Client: The target is a putative thymidylate synthase from an unclassified Synechococcus, possibly just one domain of it. The site combines a helical face with a nearby strand and loops, and the binder is a 92-residue minibinder.

Target sequence: MLQREITLHQRSEAETLLMDFTRAQMTRHYWGEFAGSLQDLGLSAGPQLVATVEGDAVRTRLWIQPHHGTEAYLAEVERWGGRLRMRHCRGERDGVGLVHEDSCPDGWQRIHLN

Starting binder: MSGLRPLTEQEAQPYTAYIQVAGRNRKDIRQALRILREMRRKLRARLREVRRAPDRGSSNAREEARLLRQLIRLAERLIRELERRERRQARQ

Predicted complex (target, then binder):
Amino acid sequence: MLQREITLHQRSEAETLLMDFTRAQMTRHYWGEFAGSLQDLGLSAGPQLVATVEGDAVRTRLWIQPHHGTEAYLAEVERWGGRLRMRHCRGERDGVGLVHEDSCPDGWQRIHLN
Amino acid sequence: MSGLRPLTEQEAQPYTAYIQVAGRNRKDIRQALRILREMRRKLRARLREVRRAPDRGSSNAREEARLLRQLIRLAERLIRELERRERRQARQ
Repeated sequence: MLQREITLHQRSEAETLLMDFTRAQMTRHYWGEFAGSLQDLGLSAGPQLVATVEGDAVRTRLWIQPHHGTEAYLAEVERWGGRLRMRHCRGERDGVGLVHEDSCPDGWQRIHLN
Repeated sequence: MSGLRPLTEQEAQPYTAYIQVAGRNRKDIRQALRILREMRRKLRARLREVRRAPDRGSSNAREEARLLRQLIRLAERLIRELERRERRQARQ
């Protein structure tokens, strides 16, 4: 019971940060370039999440790893064909495979946040 | 969380930063206007692209269009404010 409640809380926080990251990076891209950090976007991970931003002018990614449990999360925003393409993924942090250009890492699932 | 969330202060900051700088003299106001007008033009062009794209009915495209409209409205407000400031500076 308590363990499941902690996991659901972390998931909710992670999903919120993924959505906020995606929207903020879309906004920054229209201004000029993707931001290189959550701080530059005016975002912060809560104390239960470890978050890392990586990427370049074409693609930016947010990796989230909660301190507890085995889940991990990814948001990606990419310039593609003159448009922005976005995806969100969830998976097991110990099972991260190859990162693909157009899909979630192997063994991870695409999630649809709304 | 979904739908039309207003822009946060931090999301708007790249656009609004020019308001504080531009208040100091006419040269800075004119530079800020050039930048904001160019950005408005780019945002409008991108919104047209989104609206005519094959995926225009998708959830992703609709959200992109909503964000673009919010940014265009912000740019228009800032341009009007800076135009008012330019006229005041010209009288001083």

How do they meet?

Consultant: Every structure and binding outcome here is a computed prediction, with no experimental measurement behind it. The binder's opening loop runs past target Arg23, while its three helices cover target Met26, Tyr30 and Trp31 and reach the strand around Arg83.

Client: What happens with Met1→Phe and Pro14→Leu in the binder?

Consultant: This variant badly underperforms in silico, so the starting design remains our template, the best design so far. Met1 only grazes target Met19, whereas Pro14 rests against target Trp31. The variant has no reliable bound position, and the two effects cannot be separated.

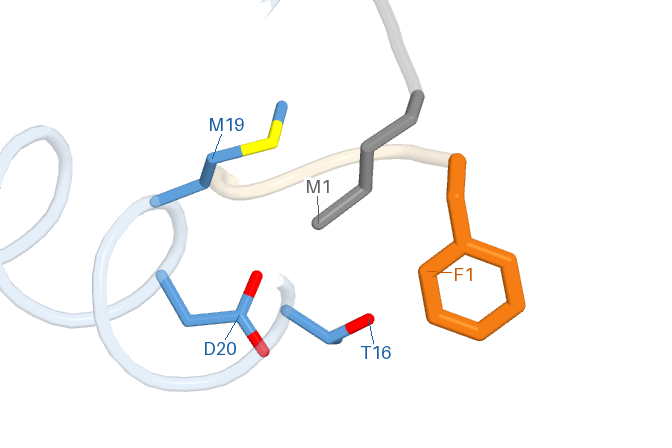
Met1→Phe near target Thr16, Met19 and Asp20, with the old side chain in gray, the new one in orange and target residues in blue. Only one of the repeated predictions is pictured each time, with dashes for its possible hydrogen bonds; the text goes by what most predictions agree on, which may be fewer bonds.

Client: What about Arg5→Phe with Ala61→Asp?

Consultant: The pair is predicted to diminish binding sharply. Despite their like charges, binder Arg5 lies against target Arg23 and makes a backbone hydrogen bond to it, while binder Ala61 hardly reaches target Arg83. With the variant's placement uncertain, neither mutation can be singled out.

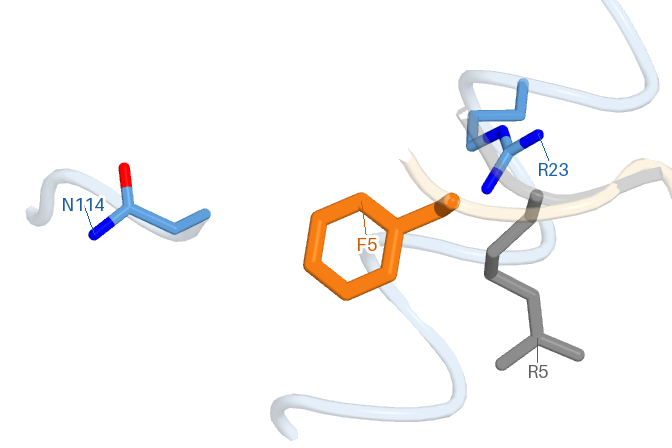
Arg5→Phe beside target Arg23 and Asn114.

Client: And Pro14→Met alone?

Consultant: It underperforms by a wide margin in silico. Proline's contact with target Trp31 gives way to no dependable docking at all. Methionine is also nonpolar, so proline's compact ring, or the way it shapes the first helix, probably matters.

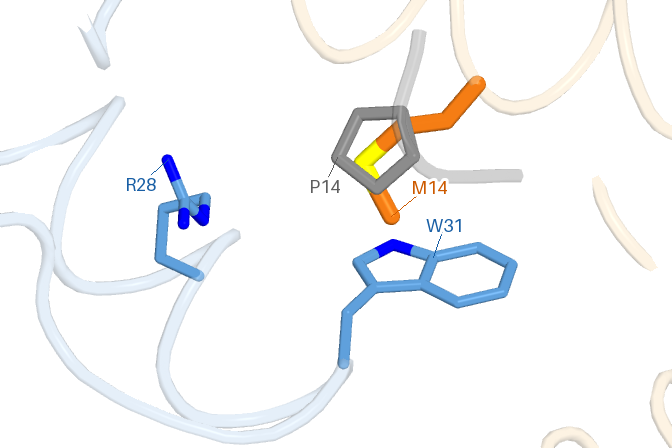
Pro14→Met with target Arg28 and Trp31.

Client: How does Pro14→Tyr fare alongside Asp55→Trp?

Consultant: Predicted binding is greatly diminished, and the binder finds no convincing position. The mutations remove both the proline on target Trp31 and a salt bridge to target Arg83. Losing proline may be enough, judging from the methionine variant.

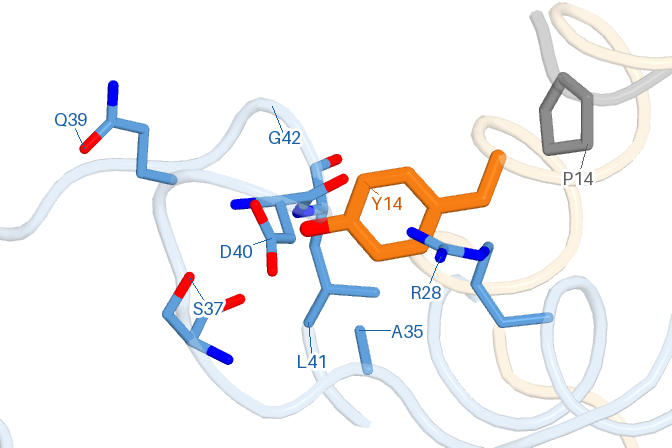
Pro14→Tyr, with the variant laid onto the template's pose, near target Arg28, Asp40 and Leu41.

Client: What does Met39→Arg do?

Consultant: It comes out about level in silico and is not kept. Methionine touches target Tyr30 and Trp31. Arginine gives up Tyr30 but stays on Trp31 and hydrogen-bonds to its backbone, perhaps an even trade.

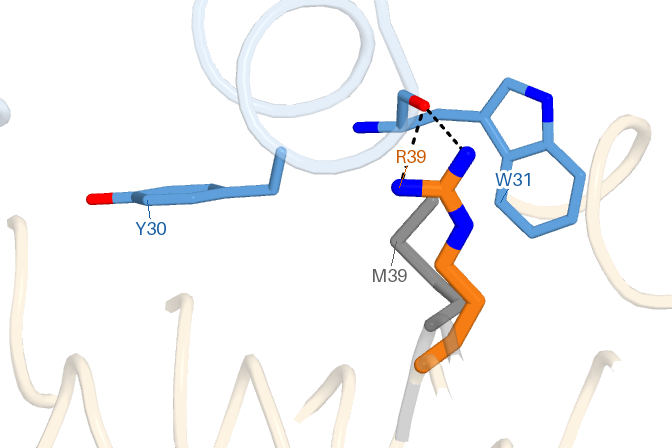
Met39→Arg next to target Tyr30 and Trp31.

Client: Suppose we combine Glu64→Asp and Leu67→Phe.

Consultant: That variant severely underperforms in silico, with no trustworthy bound arrangement. In the template, both residues touch target Met26, and Glu64 also hydrogen-bonds to target Tyr30 and pairs with target Arg83. The shorter aspartate may fall out of reach, or phenylalanine may crowd the surface.

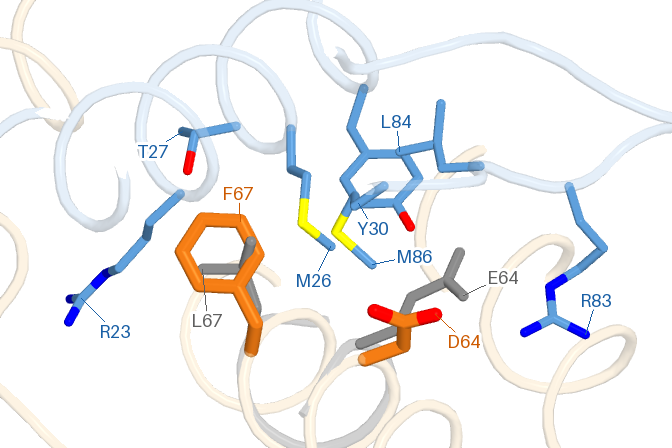
Glu64→Asp and Leu67→Phe, with the variant laid onto the template's pose, among target Met26, Tyr30 and Arg83.

Client: What about Pro6→Leu in the opening loop?

Consultant: It is predicted to diminish binding. Pro6 makes a backbone hydrogen bond to target Arg23, and the variant cannot be placed with confidence. Leucine has the same backbone carbonyl, so proline's role may be to hold the loop in shape.

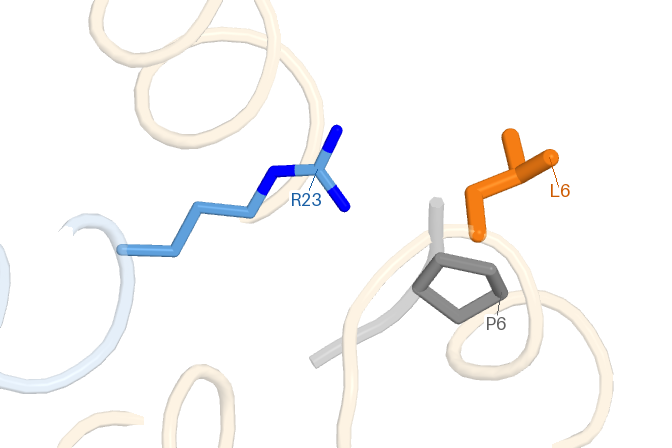
Pro6→Leu beside target Arg23.

Client: And Leu68→Ala in the third helix?

Consultant: Alanine underperforms in silico. Leucine leans on target Tyr30, whereas alanine makes no lasting contact, and binder Glu64 loses its hold on that ring too. New contacts with the target strand apparently cannot make up for leaving Tyr30 less covered.

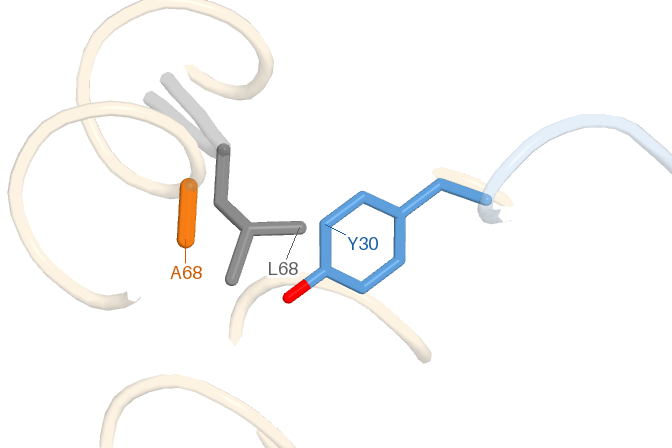
Leu68→Ala facing target Tyr30.

Client: How does Met39→Lys compare?

Consultant: It is predicted to boost binding greatly and becomes the template. Lysine leaves target Tyr30, lies along target Trp31 and hydrogen-bonds to that residue's backbone, a natural fit for a carbon chain tipped with an amine. Binder Asn60 also gains a hydrogen bond to the backbone of target Met86, though a few contacts elsewhere disappear. Arginine makes the same local contacts without benefit, so those alone do not explain the gain.

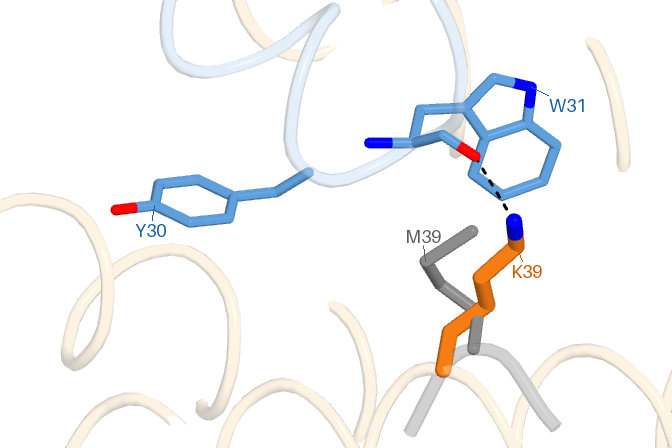
Met39→Lys next to target Tyr30 and Trp31.

Client: From there, what do Arg46→Leu and Glu63→Leu do?

Consultant: Together they outperform the template in silico, and both are carried forward. Leu46 stays on target Tyr30 and swaps arginine's hydrogen bond to the backbone of target Gly82 for simple packing. Leu63 settles on target Met26, which glutamate only skims. Nonpolar side chains plausibly suit this oily patch, although neither mutation is isolated.

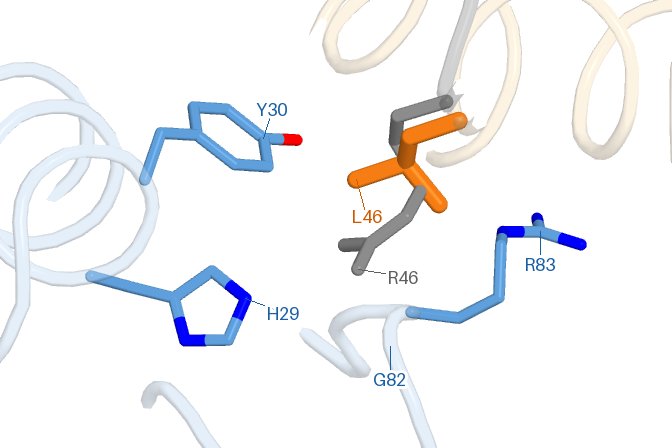
Arg46→Leu with target His29, Tyr30, Gly82 and Arg83.

Client: What about Glu64→Val, next door?

Consultant: Valine is predicted to diminish binding drastically. Glutamate forms a salt bridge with target Arg83 and a hydrogen bond to the backbone of target Leu84. Valine can make neither and touches only target Met86, while binder Val50 and Leu63 lose contacts too. This position seems to need both charge and reach, which also fits the earlier aspartate variant.

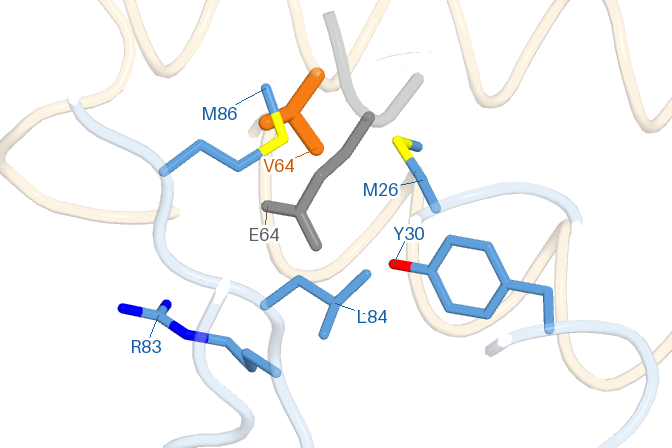
Glu64→Val among target Met26, Arg83, Leu84 and Met86.

Client: And Gln10→Leu with Leu67→Ile?

Consultant: The combination underperforms in silico and is set aside. Leu10 touches target Gly42 as glutamine does, and Ile67 adds target Thr27 and Tyr30 to leucine's contacts with Arg23 and Met26. These contacts offer no clear reason for the decline.

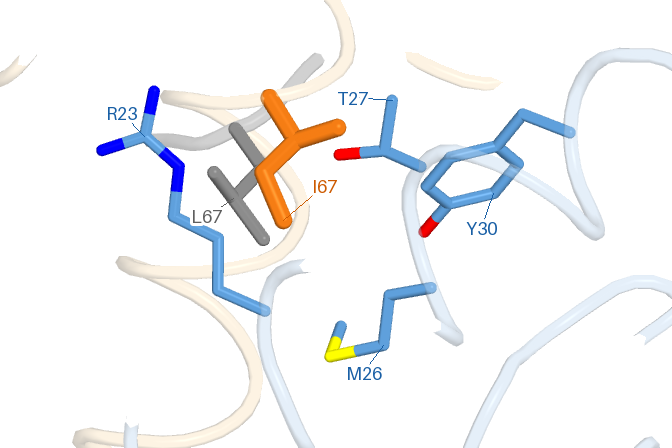
Leu67→Ile against target Arg23, Met26, Thr27 and Tyr30.

Client: What if Leu67→Ile comes with Arg66→Val instead?

Consultant: This pairing is predicted to boost binding, and both mutations join the template. Ile67 again reaches target Tyr30, while binder position 66 has no stable target contact before or after. Binder Gln10 and Glu11 gain backbone hydrogen bonds to target Arg28 and Thr27, respectively. Since both variants share isoleucine, the difference presumably comes from adding Val66, keeping Gln10, or both.

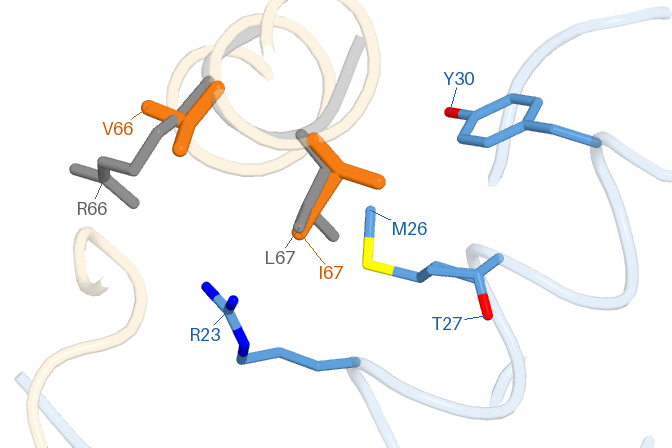
Leu67→Ile and Arg66→Val with target Arg23, Met26, Thr27 and Tyr30.

Client: How about Gln10→Ala and Tyr18→Met?

Consultant: Predicted binding is essentially unchanged, so the template stays. Ala10 loses target Gly42 but keeps the backbone hydrogen bond to target Arg28, and Met18 takes over tyrosine's contact with target Trp31. Both positions appear to allow some variation.

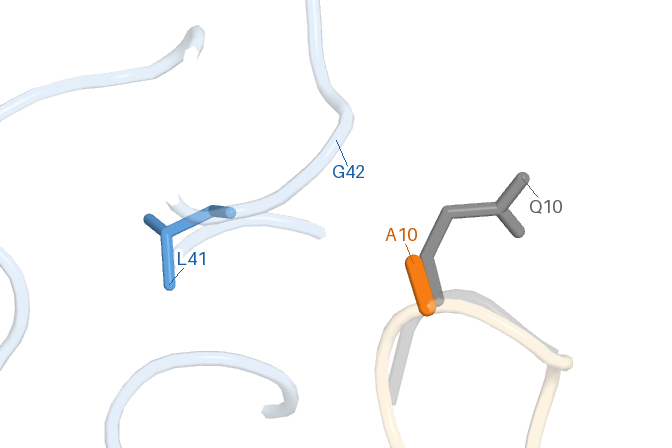
Gln10→Ala near target Leu41 and Gly42.

Client: What comes of Met1→Phe with Gln70→Asp?

Consultant: The variant roughly ties in silico and is not adopted. Phe1 picks up target Asn114, while Asp70 loses glutamine's faint touch on target Arg23. Phenylalanine being tolerated here hints that Pro14→Leu is the problem in their earlier pairing, though the templates differ.

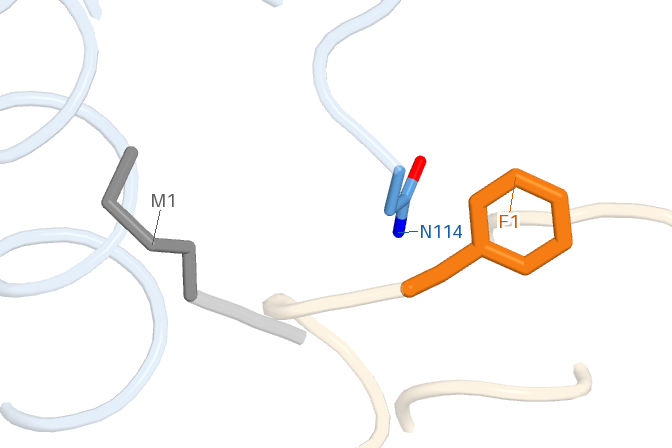
Met1→Phe near target Asn114, with the old binder laid onto the new pose.

Client: And Tyr15→Trp plus Asn60→Gln?

Consultant: They neither boost nor diminish predicted binding appreciably, and the template stands. Trp15 spans target Tyr30 as well as Trp31, and Gln60 hydrogen-bonds to the target backbone at Leu84 as well as Met86. Additional contacts do not necessarily improve a design.

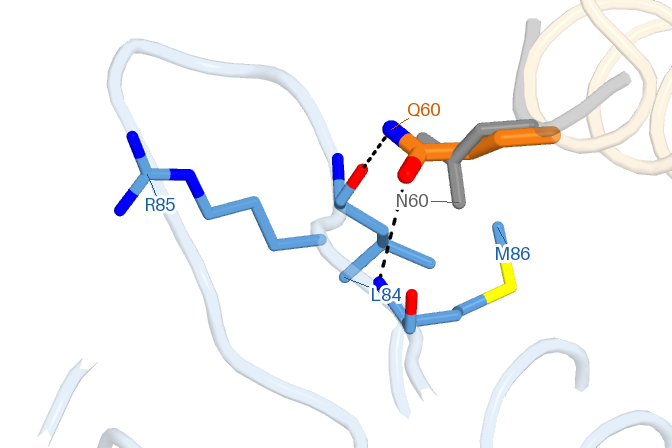
Asn60→Gln along target Leu84, Arg85 and Met86.

Client: What about Leu4→Arg and Glu11→Gln?

Consultant: In silico, this variant underperforms the template. Gln11 keeps its contacts with target Ala24 and Thr27 but loses the salt bridge to target Arg23, and the binder's opening loop sheds contacts with that arginine too. The missing charge is a plausible cause. However, Arg4, which loses leucine's glancing contact, brings a positive charge into the same area and may contribute.

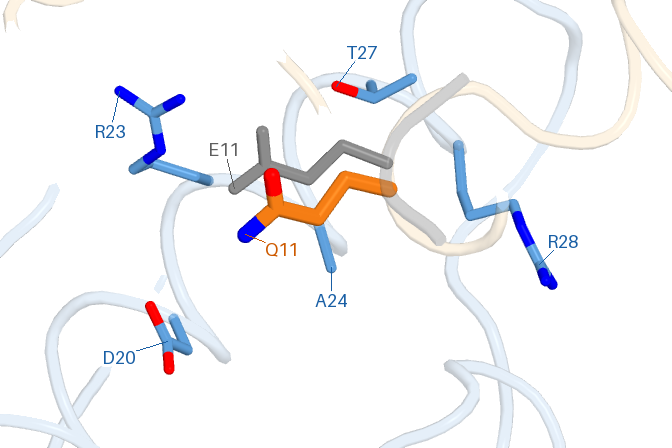
Glu11→Gln among target Asp20, Arg23, Ala24 and Thr27.

Client: How do Leu7→Arg and Leu36→Val fare?

Consultant: They leave predicted binding about where it is, and neither is kept. Both leucines are marginal to the interface, and their replacements make no persistent contact. Gains at target Asp40 and Trp31 may offset the opening loop's losses at target Asp20 and Arg23.

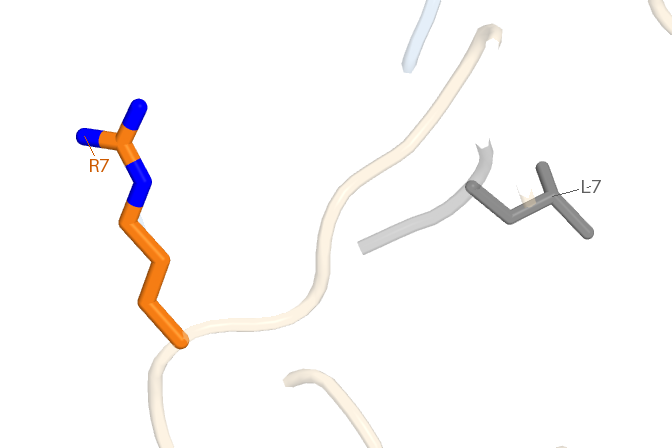
Leu7→Arg, with the old binder laid onto the new pose and no target residue close enough to draw.

Client: And Leu4→Gln with Val50→Asn?

Consultant: The result is on a par with the template in silico, so nothing changes. Gln4 brushes target Arg23 as leucine does, and Asn50 makes only slight contact with target Arg83, where valine sits against it. That packing appears dispensable here.

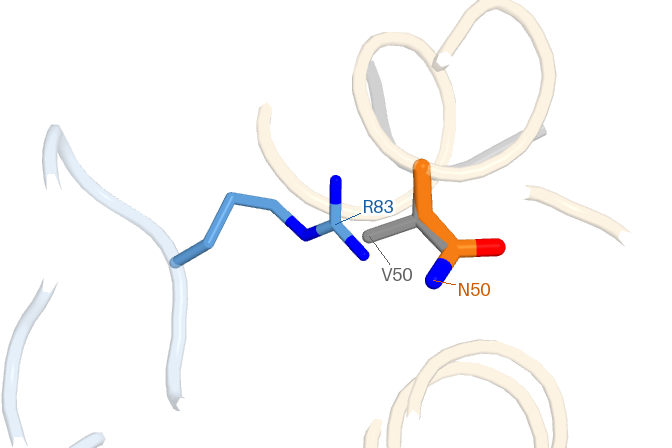
Val50→Asn beside target Arg83.

Client: Which design is best overall?

Consultant: It is the template carrying Met39→Lys, Arg46→Leu, Glu63→Leu, Arg66→Val and Leu67→Ile. It far outperforms the starting design in silico, and its interface is predicted with confidence.

Final binder: MSGLRPLTEQEAQPYTAYIQVAGRNRKDIRQALRILREKRRKLRALLREVRRAPDRGSSNARLEAVILRQLIRLAERLIRELERRERRQARQ

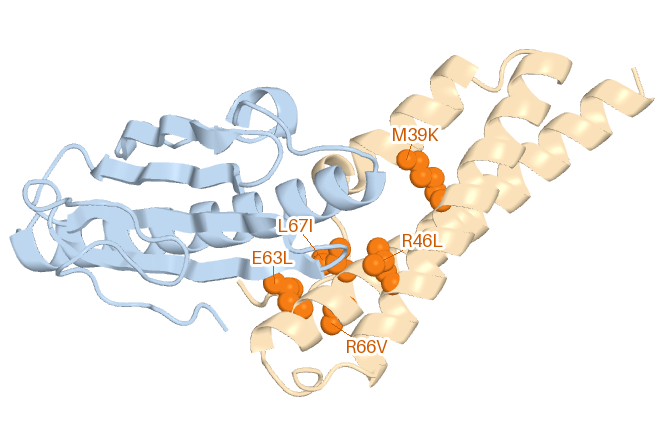
The whole final complex, with the target in pale blue, the binder in pale orange and side chains that differ from the start as orange spheres.

Client: So what does this target want from a binder?

Consultant: The predictions favor a nonpolar center with specific polar contacts around it. Binder Leu43, Leu46, Leu63, Ile67, Leu68 and Leu71 cover the patch formed by target Met26 and Tyr30. Binder Pro14, Tyr15 and Tyr18 gather around target Trp31, where Lys39, the clearest single improvement, also bonds to the backbone.

Each flanking target arginine is met by acid: Arg83 by binder Glu64 and Asp55, and Arg23 by binder Glu11, with the firmest evidence for Glu64. The binder loop containing Arg5 and Pro6 also holds target Arg23 through backbone hydrogen bonds, and binder Asn60 offers an amide to the target strand.

The predictions argue against replacing binder Pro6 or Pro14, shrinking Leu68, or putting a short nonpolar residue at position 64, and more tentatively against neutralizing Glu11. Binder positions 15, 18, 50 and 60 seem more forgiving, although the variants that change them bring no predicted gain.